User: How can a binder cover a patch of sulfiredoxin where aromatic rings and prolines lie among charged side chains that are costly to pull away from water? My starting point is a nanobody.

Target: MTESVDNFSIHGNSSKEVYDVPLSAINRPLPSALERSKVDEMKQKLNDPSHDLDLTPIDVHHVRYKDEDYYFAFGGCHRWAAHKELERPTIRAKLIETPPSVINSYLGASSPFKK

Starting binder: QVQLVESGGGVVQPGRSLRLSCAASGFIFDLRLMGWYRQAPGKQRELVASIDGDGGDTNYADSVKGRFTISRDNSKNTMYLQMNSLKPEDTAVYYCAKISDVARGEKYEYWGQGTQVTVSS

Structure prediction before any mutation:
């Protein structure tokens, strides 16, 4: 197998390294349907140091548009609500490089991105 | 290109109020974490307050909690800082800031030119 450098990677690395992302940096444009018991379960896990890594990181879409970076989350509503209720400053997240057109498909006419 | 223009600074007596405004353009304002920083002579620039894109989350430096209120009007691409009960130690140049790329642990702030606030003792 031929060695490669970053400029000619044979495979795009879609590995979603986990980041501690400030909640305030993430836009959630769609409403969520929350189940109280699930939110409470997540809060219990967050408050238990032996289980603080048991919560799956949420998916955060990183969108580059006109030389600016934007961040969206569409899933993970129970984990999100639990962090918000506990007033946590950050949430563990995987960043997913996402073109604006995918956001347009999710949001339709409500999308902030022009074609 | 990003433009941030602060206004509303001035000279006031202790205990009085000022309202700062920041007019923003060159990015999707509704989606951007914004903040106010200040820098007093001889000191490092410090974060005073921040507000997320939809206005749901705000954060304040301890020294200003209960006295300052950050807000935004996304229909006007404008952020505000209501500063009540001003003290001499609030004297500084106040900067409107666009806070970018915090998701990767890198923090990049773009600042305006600033507006002077002076609280005479």
């Amino acid at each position: 197998m031929t060695e490669s450098v970053d400029n000619f990677s044979i495979h795009g690395n879609s590995s979603k390294e986990v980041y501690d992302v400030p909640l305030s940096a993430i836009n959630r444009p769609l409403p969520s349907a929350l189940e109280r018991s699930k939110v409470d379960e997540m809060k219990q896990k967050l408050n238990d140091p032996s289980h603080d890594l048991d919560l799956t990181p949420i998916d955060v879409h990183h969108v580059r548009y006109k030389d600016e970076d934007y961040y969206f989350a569409f899933g993970g509503c129970h984990r999100w609500a639990a962090h918000k209720e506990l007033e946590r400053p950050t949430i563990r997240a995987k960043l997913i490089e996402t073109p604006p057109s995918v956001i347009n498909s999710y949001l339709g006419a409500s999308s902030p991105f022009k074609k | 290109q990003v433009q941030l223009v602060e206004s509303g600074g001035g000279v006031v007596q202790p205990g009085r109020s000022l309202r700062l405004s920041c007019a923003a353009s060159g990015f999707i304002f509704d989606l951007r974490l914004m903040g106010w920083y200040r820098q007093a002579p001889g000191k490092q620039r410090e974060l005073v307050a921040s507000i997320d894109g939809d206005g749901g989350d705000t954060n304040y430096a301890d020294s200003v909690k209960g006295r300052f209120t950050i807000s935004r009007d996304n229909s006007k691409n404008t952020m505000y800082l209501q500063m009540n009960s001003l003290k001499p130690e609030d004297t500084a140049v106040y900067y409107c800031a666009k806070i970018s790329d915090v998701a990767r642990g890198e923090k990049y702030e773009y600042w305006g030119q600033g507006t002077q606030v002076t609280v005479s003792s």

Advisor: It has to match the patch's shape while leaving polar groups with partners. Every structure and binding effect here is a prediction model's presumably reasonable guess, not a measurement. Numbering runs sequentially along each chain, not by an antibody scheme. Edits are always in the binder, and each mutant is compared with the parent, the best design so far.

User: What does R32N do in CDR1?

Advisor: R32 forms a salt bridge with target E68, hydrogen-bonds to the backbone of D69 and lies against Y70. The mutant is expected to be a far weaker binder. No reliable pose emerges, but asparagine may be too short to fill arginine's place.

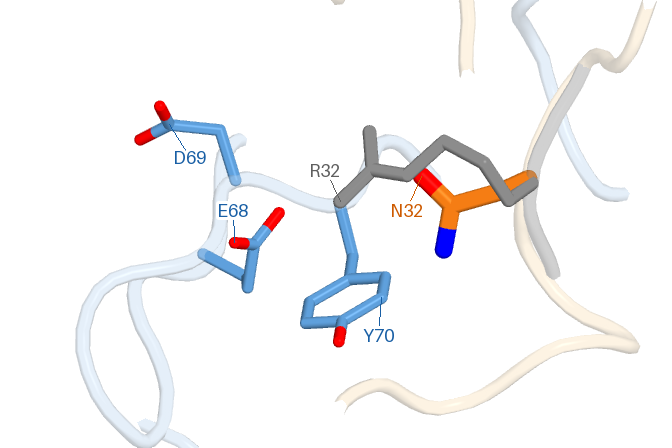
R32N overlaid on the parent's pose, with the old side chain gray, the new one orange, and target E68, D69 and Y70 blue. In every panel, a dashed line is a polar contact in that particular model; the discussion ignores those that don't recur across predictions.

User: What about I28V, in the same loop?

Advisor: I28 nestles among target Y65, Y70, P112 and F113, and its backbone hydrogen-bonds to Y70. The modelled interaction gets weaker. Valine's placement is uncertain, though one carbon fewer could leave this nonpolar patch underfilled.

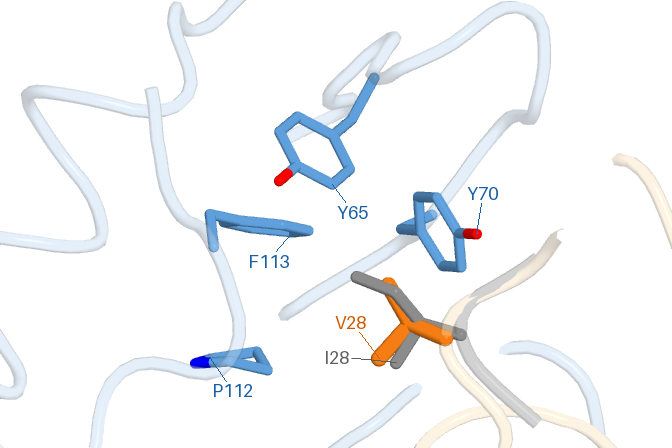
I28V beside target Y65, Y70, P112 and F113.

User: And L31S?

Advisor: L31, also in CDR1, touches target N27, Y70, F72 and P112, with a backbone hydrogen bond to N27. Serine is predicted to be very harmful. There is no dependable pose; a small polar group presumably covers those rings poorly.

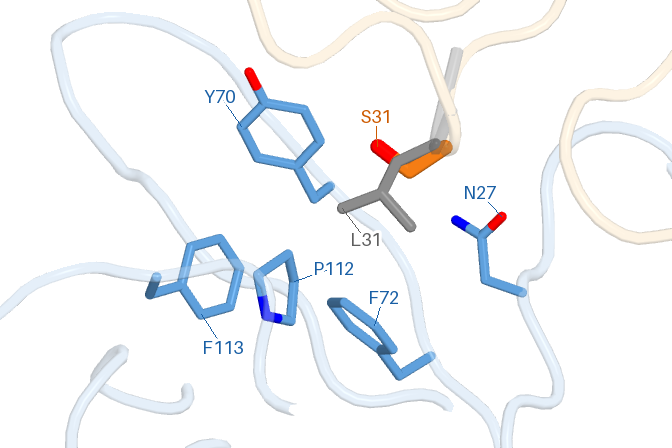
L31S overlaid on the parent's pose, near target N27, Y70, F72 and P112.

User: How does D57E fare in CDR2?

Advisor: D57 makes a salt bridge with target K84. Predicted binding is about the same, so the parent stays. Glutamate keeps the bridge and also rests against K84, apparently to little advantage.

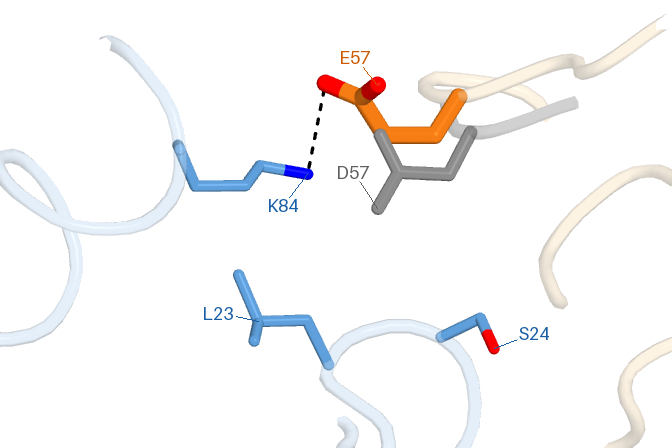
D57E with target L23, S24 and K84.

User: What happens with R32S?

Advisor: This replaces the arginine that spans target E68, D69 and Y70. The mutant is predicted to bind far more weakly. Its pose is unresolved, but serine, like asparagine, probably lacks the reach.

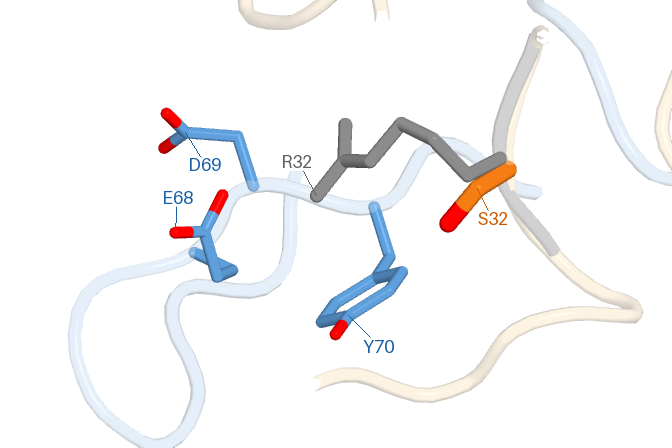
R32S beside target E68, D69 and Y70.

User: And D101F, in CDR3?

Advisor: D101 hydrogen-bonds to target Y71 and sits near the like charge of D69. This mutant is expected to be a stronger binder and becomes the parent. F101 lies against target P22 and A25 and bonds to Y71 through the backbone, while binder A103 loses its packing against target V21, Y71 and L95. Removing repulsion and burying nonpolar surface may both contribute.

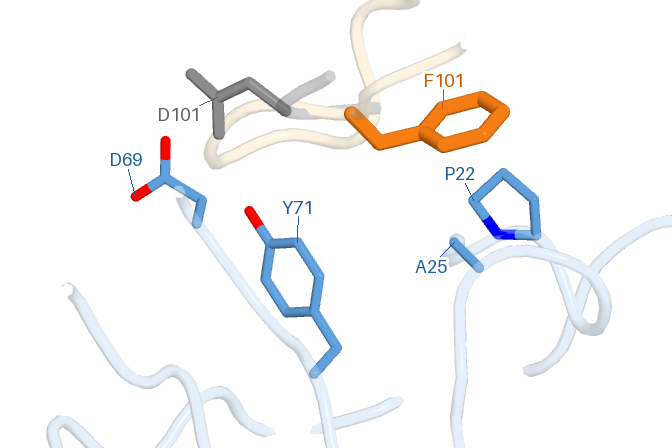
D101F among target P22, A25, D69 and Y71.

User: What does L31N do?

Advisor: The leucine contacts target N27, Y70, F72 and P112. With asparagine, the modelled interaction gets much weaker, and no trustworthy pose results. Since the two are similar in size, the loss of hydrophobic character is the likely cause.

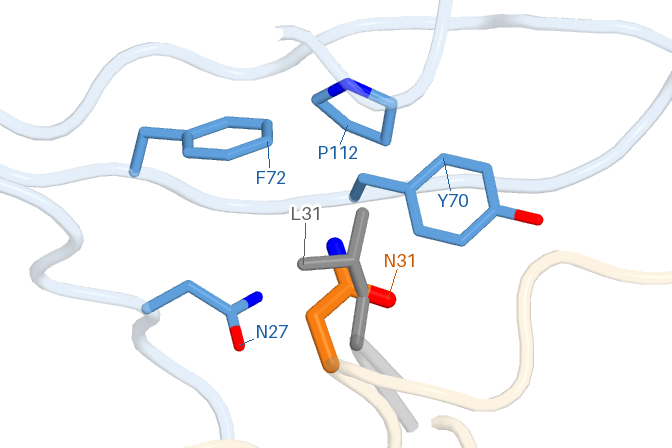
L31N overlaid on the parent's pose, near target N27, Y70, F72 and P112.

User: How about R32M?

Advisor: R32 has polar links to target E68 and D69 and leans on Y70. The edit is predicted to be harmless, but brings no gain and is not kept. Methionine retains only the Y70 contact, and binder F27 leaves target E68. This suggests that a long chain against Y70 matters more here than charge.

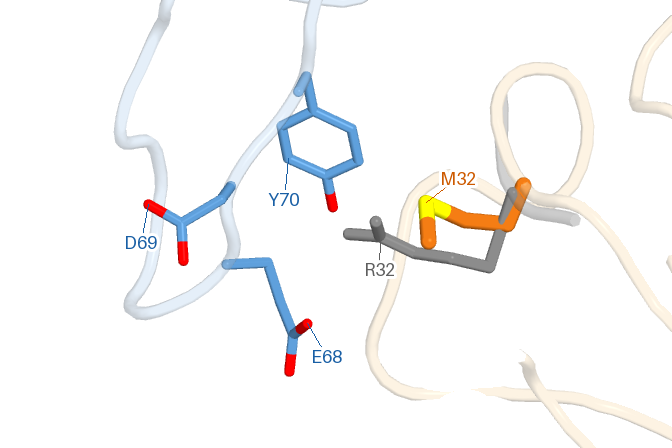
R32M with target E68, D69 and Y70.

User: And K98M, in CDR3?

Advisor: K98 also forms a salt bridge with target E68. This mutant is predicted to bind much more weakly. No pose can be assigned with confidence, but neutral methionine cannot form the bridge, which plausibly explains the loss.

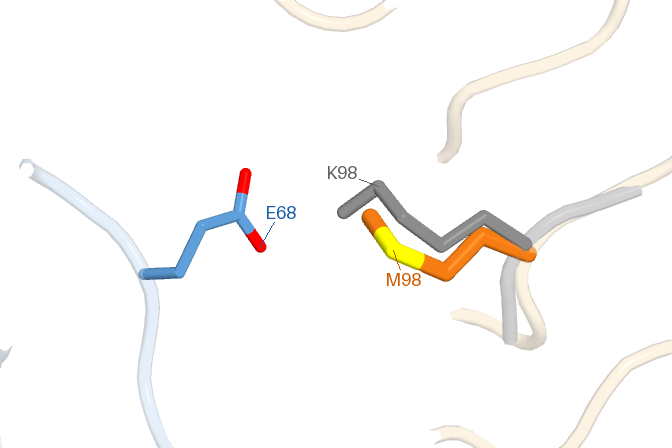
K98M overlaid on the parent's pose, beside target E68.

User: What about R32V?

Advisor: Again the edit removes the arginine touching target E68, D69 and Y70. A weaker binder is expected. Valine still meets Y70, but the pose shifts, perhaps because a short, branched chain cannot reach it from the same position.

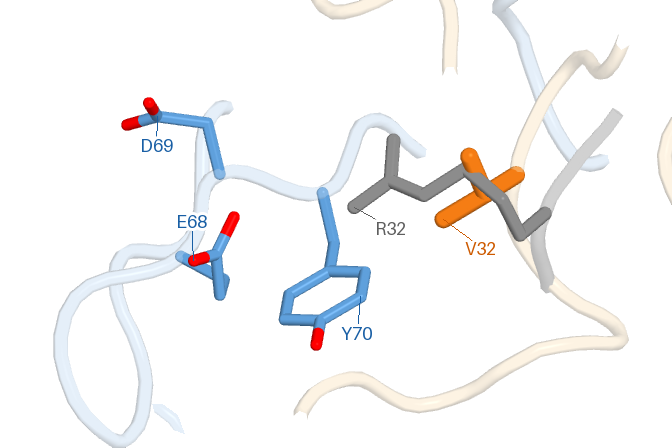
R32V near target E68, D69 and Y70.

User: What does R32N do now that the parent carries F101?

Advisor: R32 has the same target partners, E68, D69 and Y70. The edit is again predicted to be very harmful. Asparagine only grazes Y70, and binder F27 loses target E68. Binder V102 and A103 gain backbone hydrogen bonds to target Y71, which seemingly cannot repay the lost contacts.

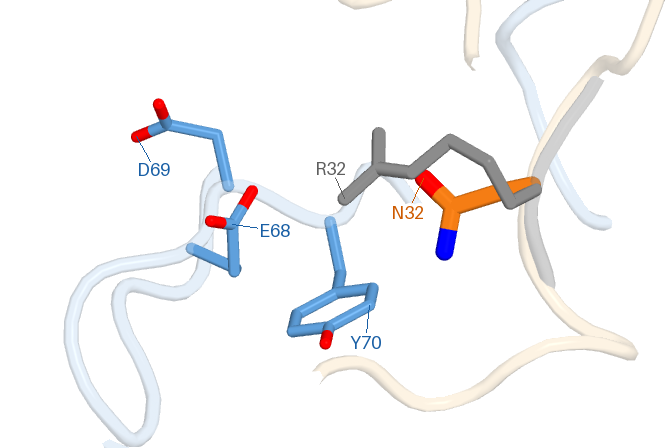
R32N with target E68, D69 and Y70.

User: And D52N, in CDR2?

Advisor: In this parent, D52 just brushes target S24. The edit is predicted to be helpful and is carried forward. N52 sits more snugly against S24, possibly because a neutral amide is easier to bury than a carboxylate.

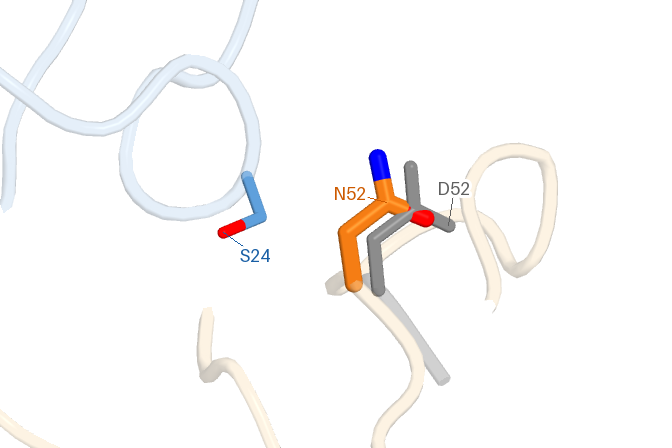
D52N beside target S24.

User: How does K98R fare?

Advisor: The lysine pairs with target E68. With arginine, the modelled interaction gets far weaker. The salt bridge survives, so the contacts do not explain this; lysine's slimmer shape may matter along with its charge.

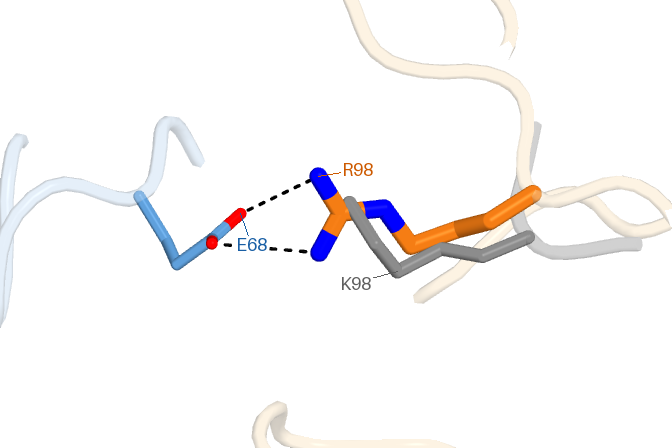
K98R beside target E68.

User: What about I28W?

Advisor: I28 still sits among target Y65, Y70, P112 and F113. The mutant is expected to be a much weaker binder. It has no convincing pose, and the indole may simply be too bulky.

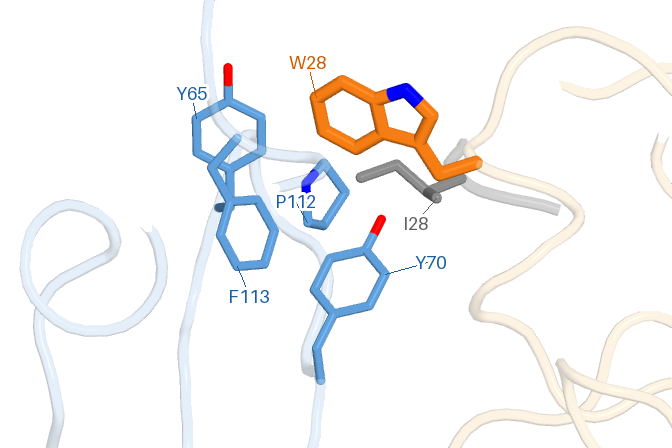
I28W among target Y65, Y70, P112 and F113.

User: And L31F+A103F?

Advisor: L31 touches target N27, Y70, F72 and P112, while A103 in CDR3 hardly reaches target Y71. The mutant is predicted to bind more tightly, and both edits enter the parent. F31 keeps target N27, F72 and P112 and trades Y70 for P29 and L107. F103 meets target Y19, H62 and L95, with backbone hydrogen bonds to D69 and Y71.

The pose also shifts. Binder N52 and G53 gain hydrogen bonds to target I26 and N27, binder D30 reaches target P112, and binder I28 loses target Y70 and F113. The larger rings probably cover more nonpolar surface, but neither edit can be credited alone.

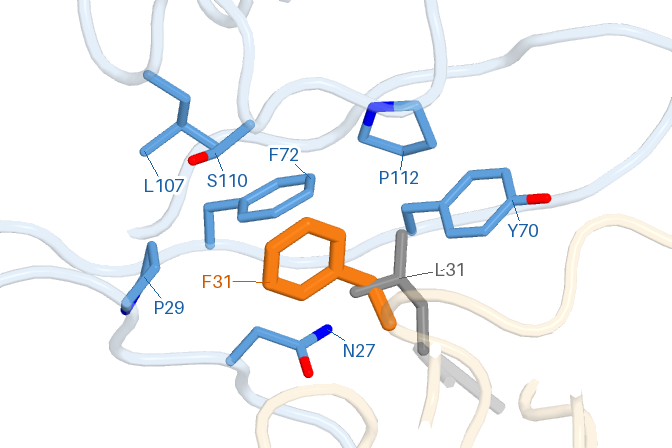
L31F with target N27, P29, Y70, F72, L107 and P112.

User: What does I28W do in this pose?

Advisor: I28 now touches only target Y65 and P112. Tryptophan is predicted to be harmful, so isoleucine stays. W28 contacts target Y70, S111 and P112, but binder D30, D57 and T58 lose contacts with target P112, W80 and K84, respectively. Accommodating the ring may unsettle the rest of the interface.

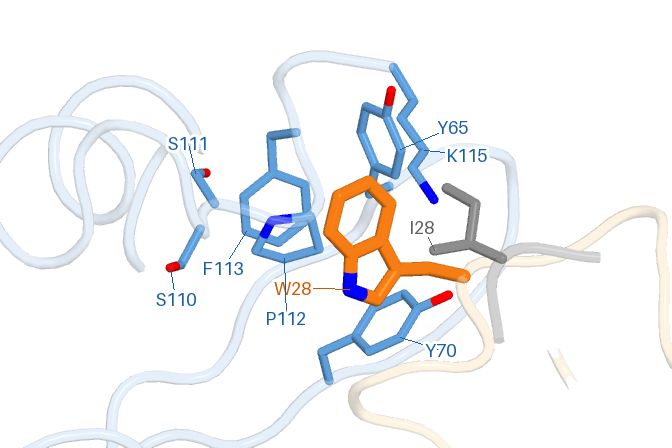
I28W near target Y65, Y70, S111, P112 and F113.

User: And D57I?

Advisor: D57 rests against target W80 and K84, forming a salt bridge with the latter. The modelled interaction gets stronger, and the edit is kept. I57 touches target L23, S24, W80 and K84, so broader packing seems to outweigh the bridge. Binder I28 regains target Y70 and F113, and binder F31 swaps target P29 for Y70, while binder D30 and T58 lose their links to target P112 and K84.

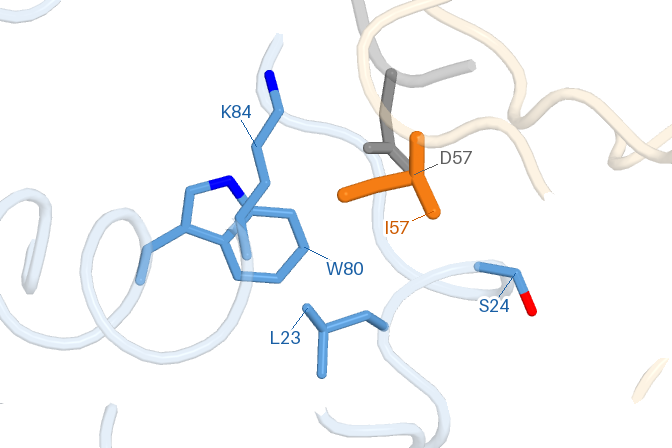
D57I among target L23, S24, W80 and K84.

User: Which design comes out best overall?

Advisor: It is L31F+D52N+D57I+D101F+A103F, which has a confidently modelled interface and is predicted to bind far more tightly than the start.

Final binder: QVQLVESGGGVVQPGRSLRLSCAASGFIFDFRLMGWYRQAPGKQRELVASINGDGGITNYADSVKGRFTISRDNSKNTMYLQMNSLKPEDTAVYYCAKISFVFRGEKYEYWGQGTQVTVSS

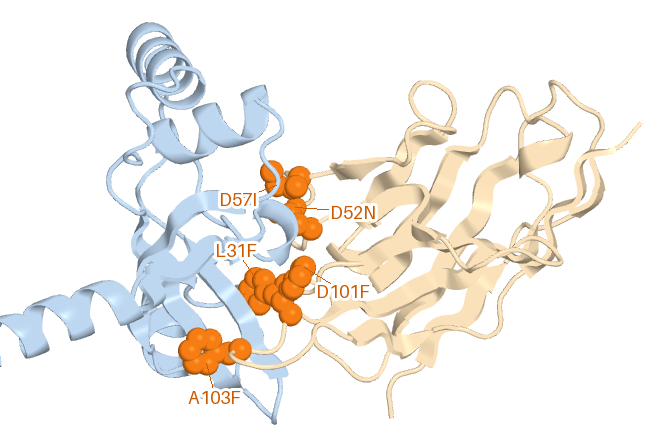
The whole final complex, with the target pale blue, the binder pale orange and side chains that differ from the start as orange spheres.

User: So what does this target want from a binder?

Advisor: The predictions favor hydrophobic coverage from all three loops. In CDR1, I28 and a large nonpolar residue at 31 cover the target patch around Y70, F72, P112 and F113. Position 32 does best with a long chain, arginine or methionine, against target Y70. In CDR2, neutral N52 suits target S24, and I57 suits target L23 and W80. In CDR3, K98 pairs with target E68, F101 covers target P22 and A25, and F103, assessed only together with F31, reaches target Y19, H62 and L95.

The predictions disfavor valine or tryptophan at binder position 28, small polar residues at 31, short chains at 32, and methionine or even arginine at 98. Aspartate is also best avoided at 52, 57 and 101, where a well-fitting neutral side chain is expected to bind better.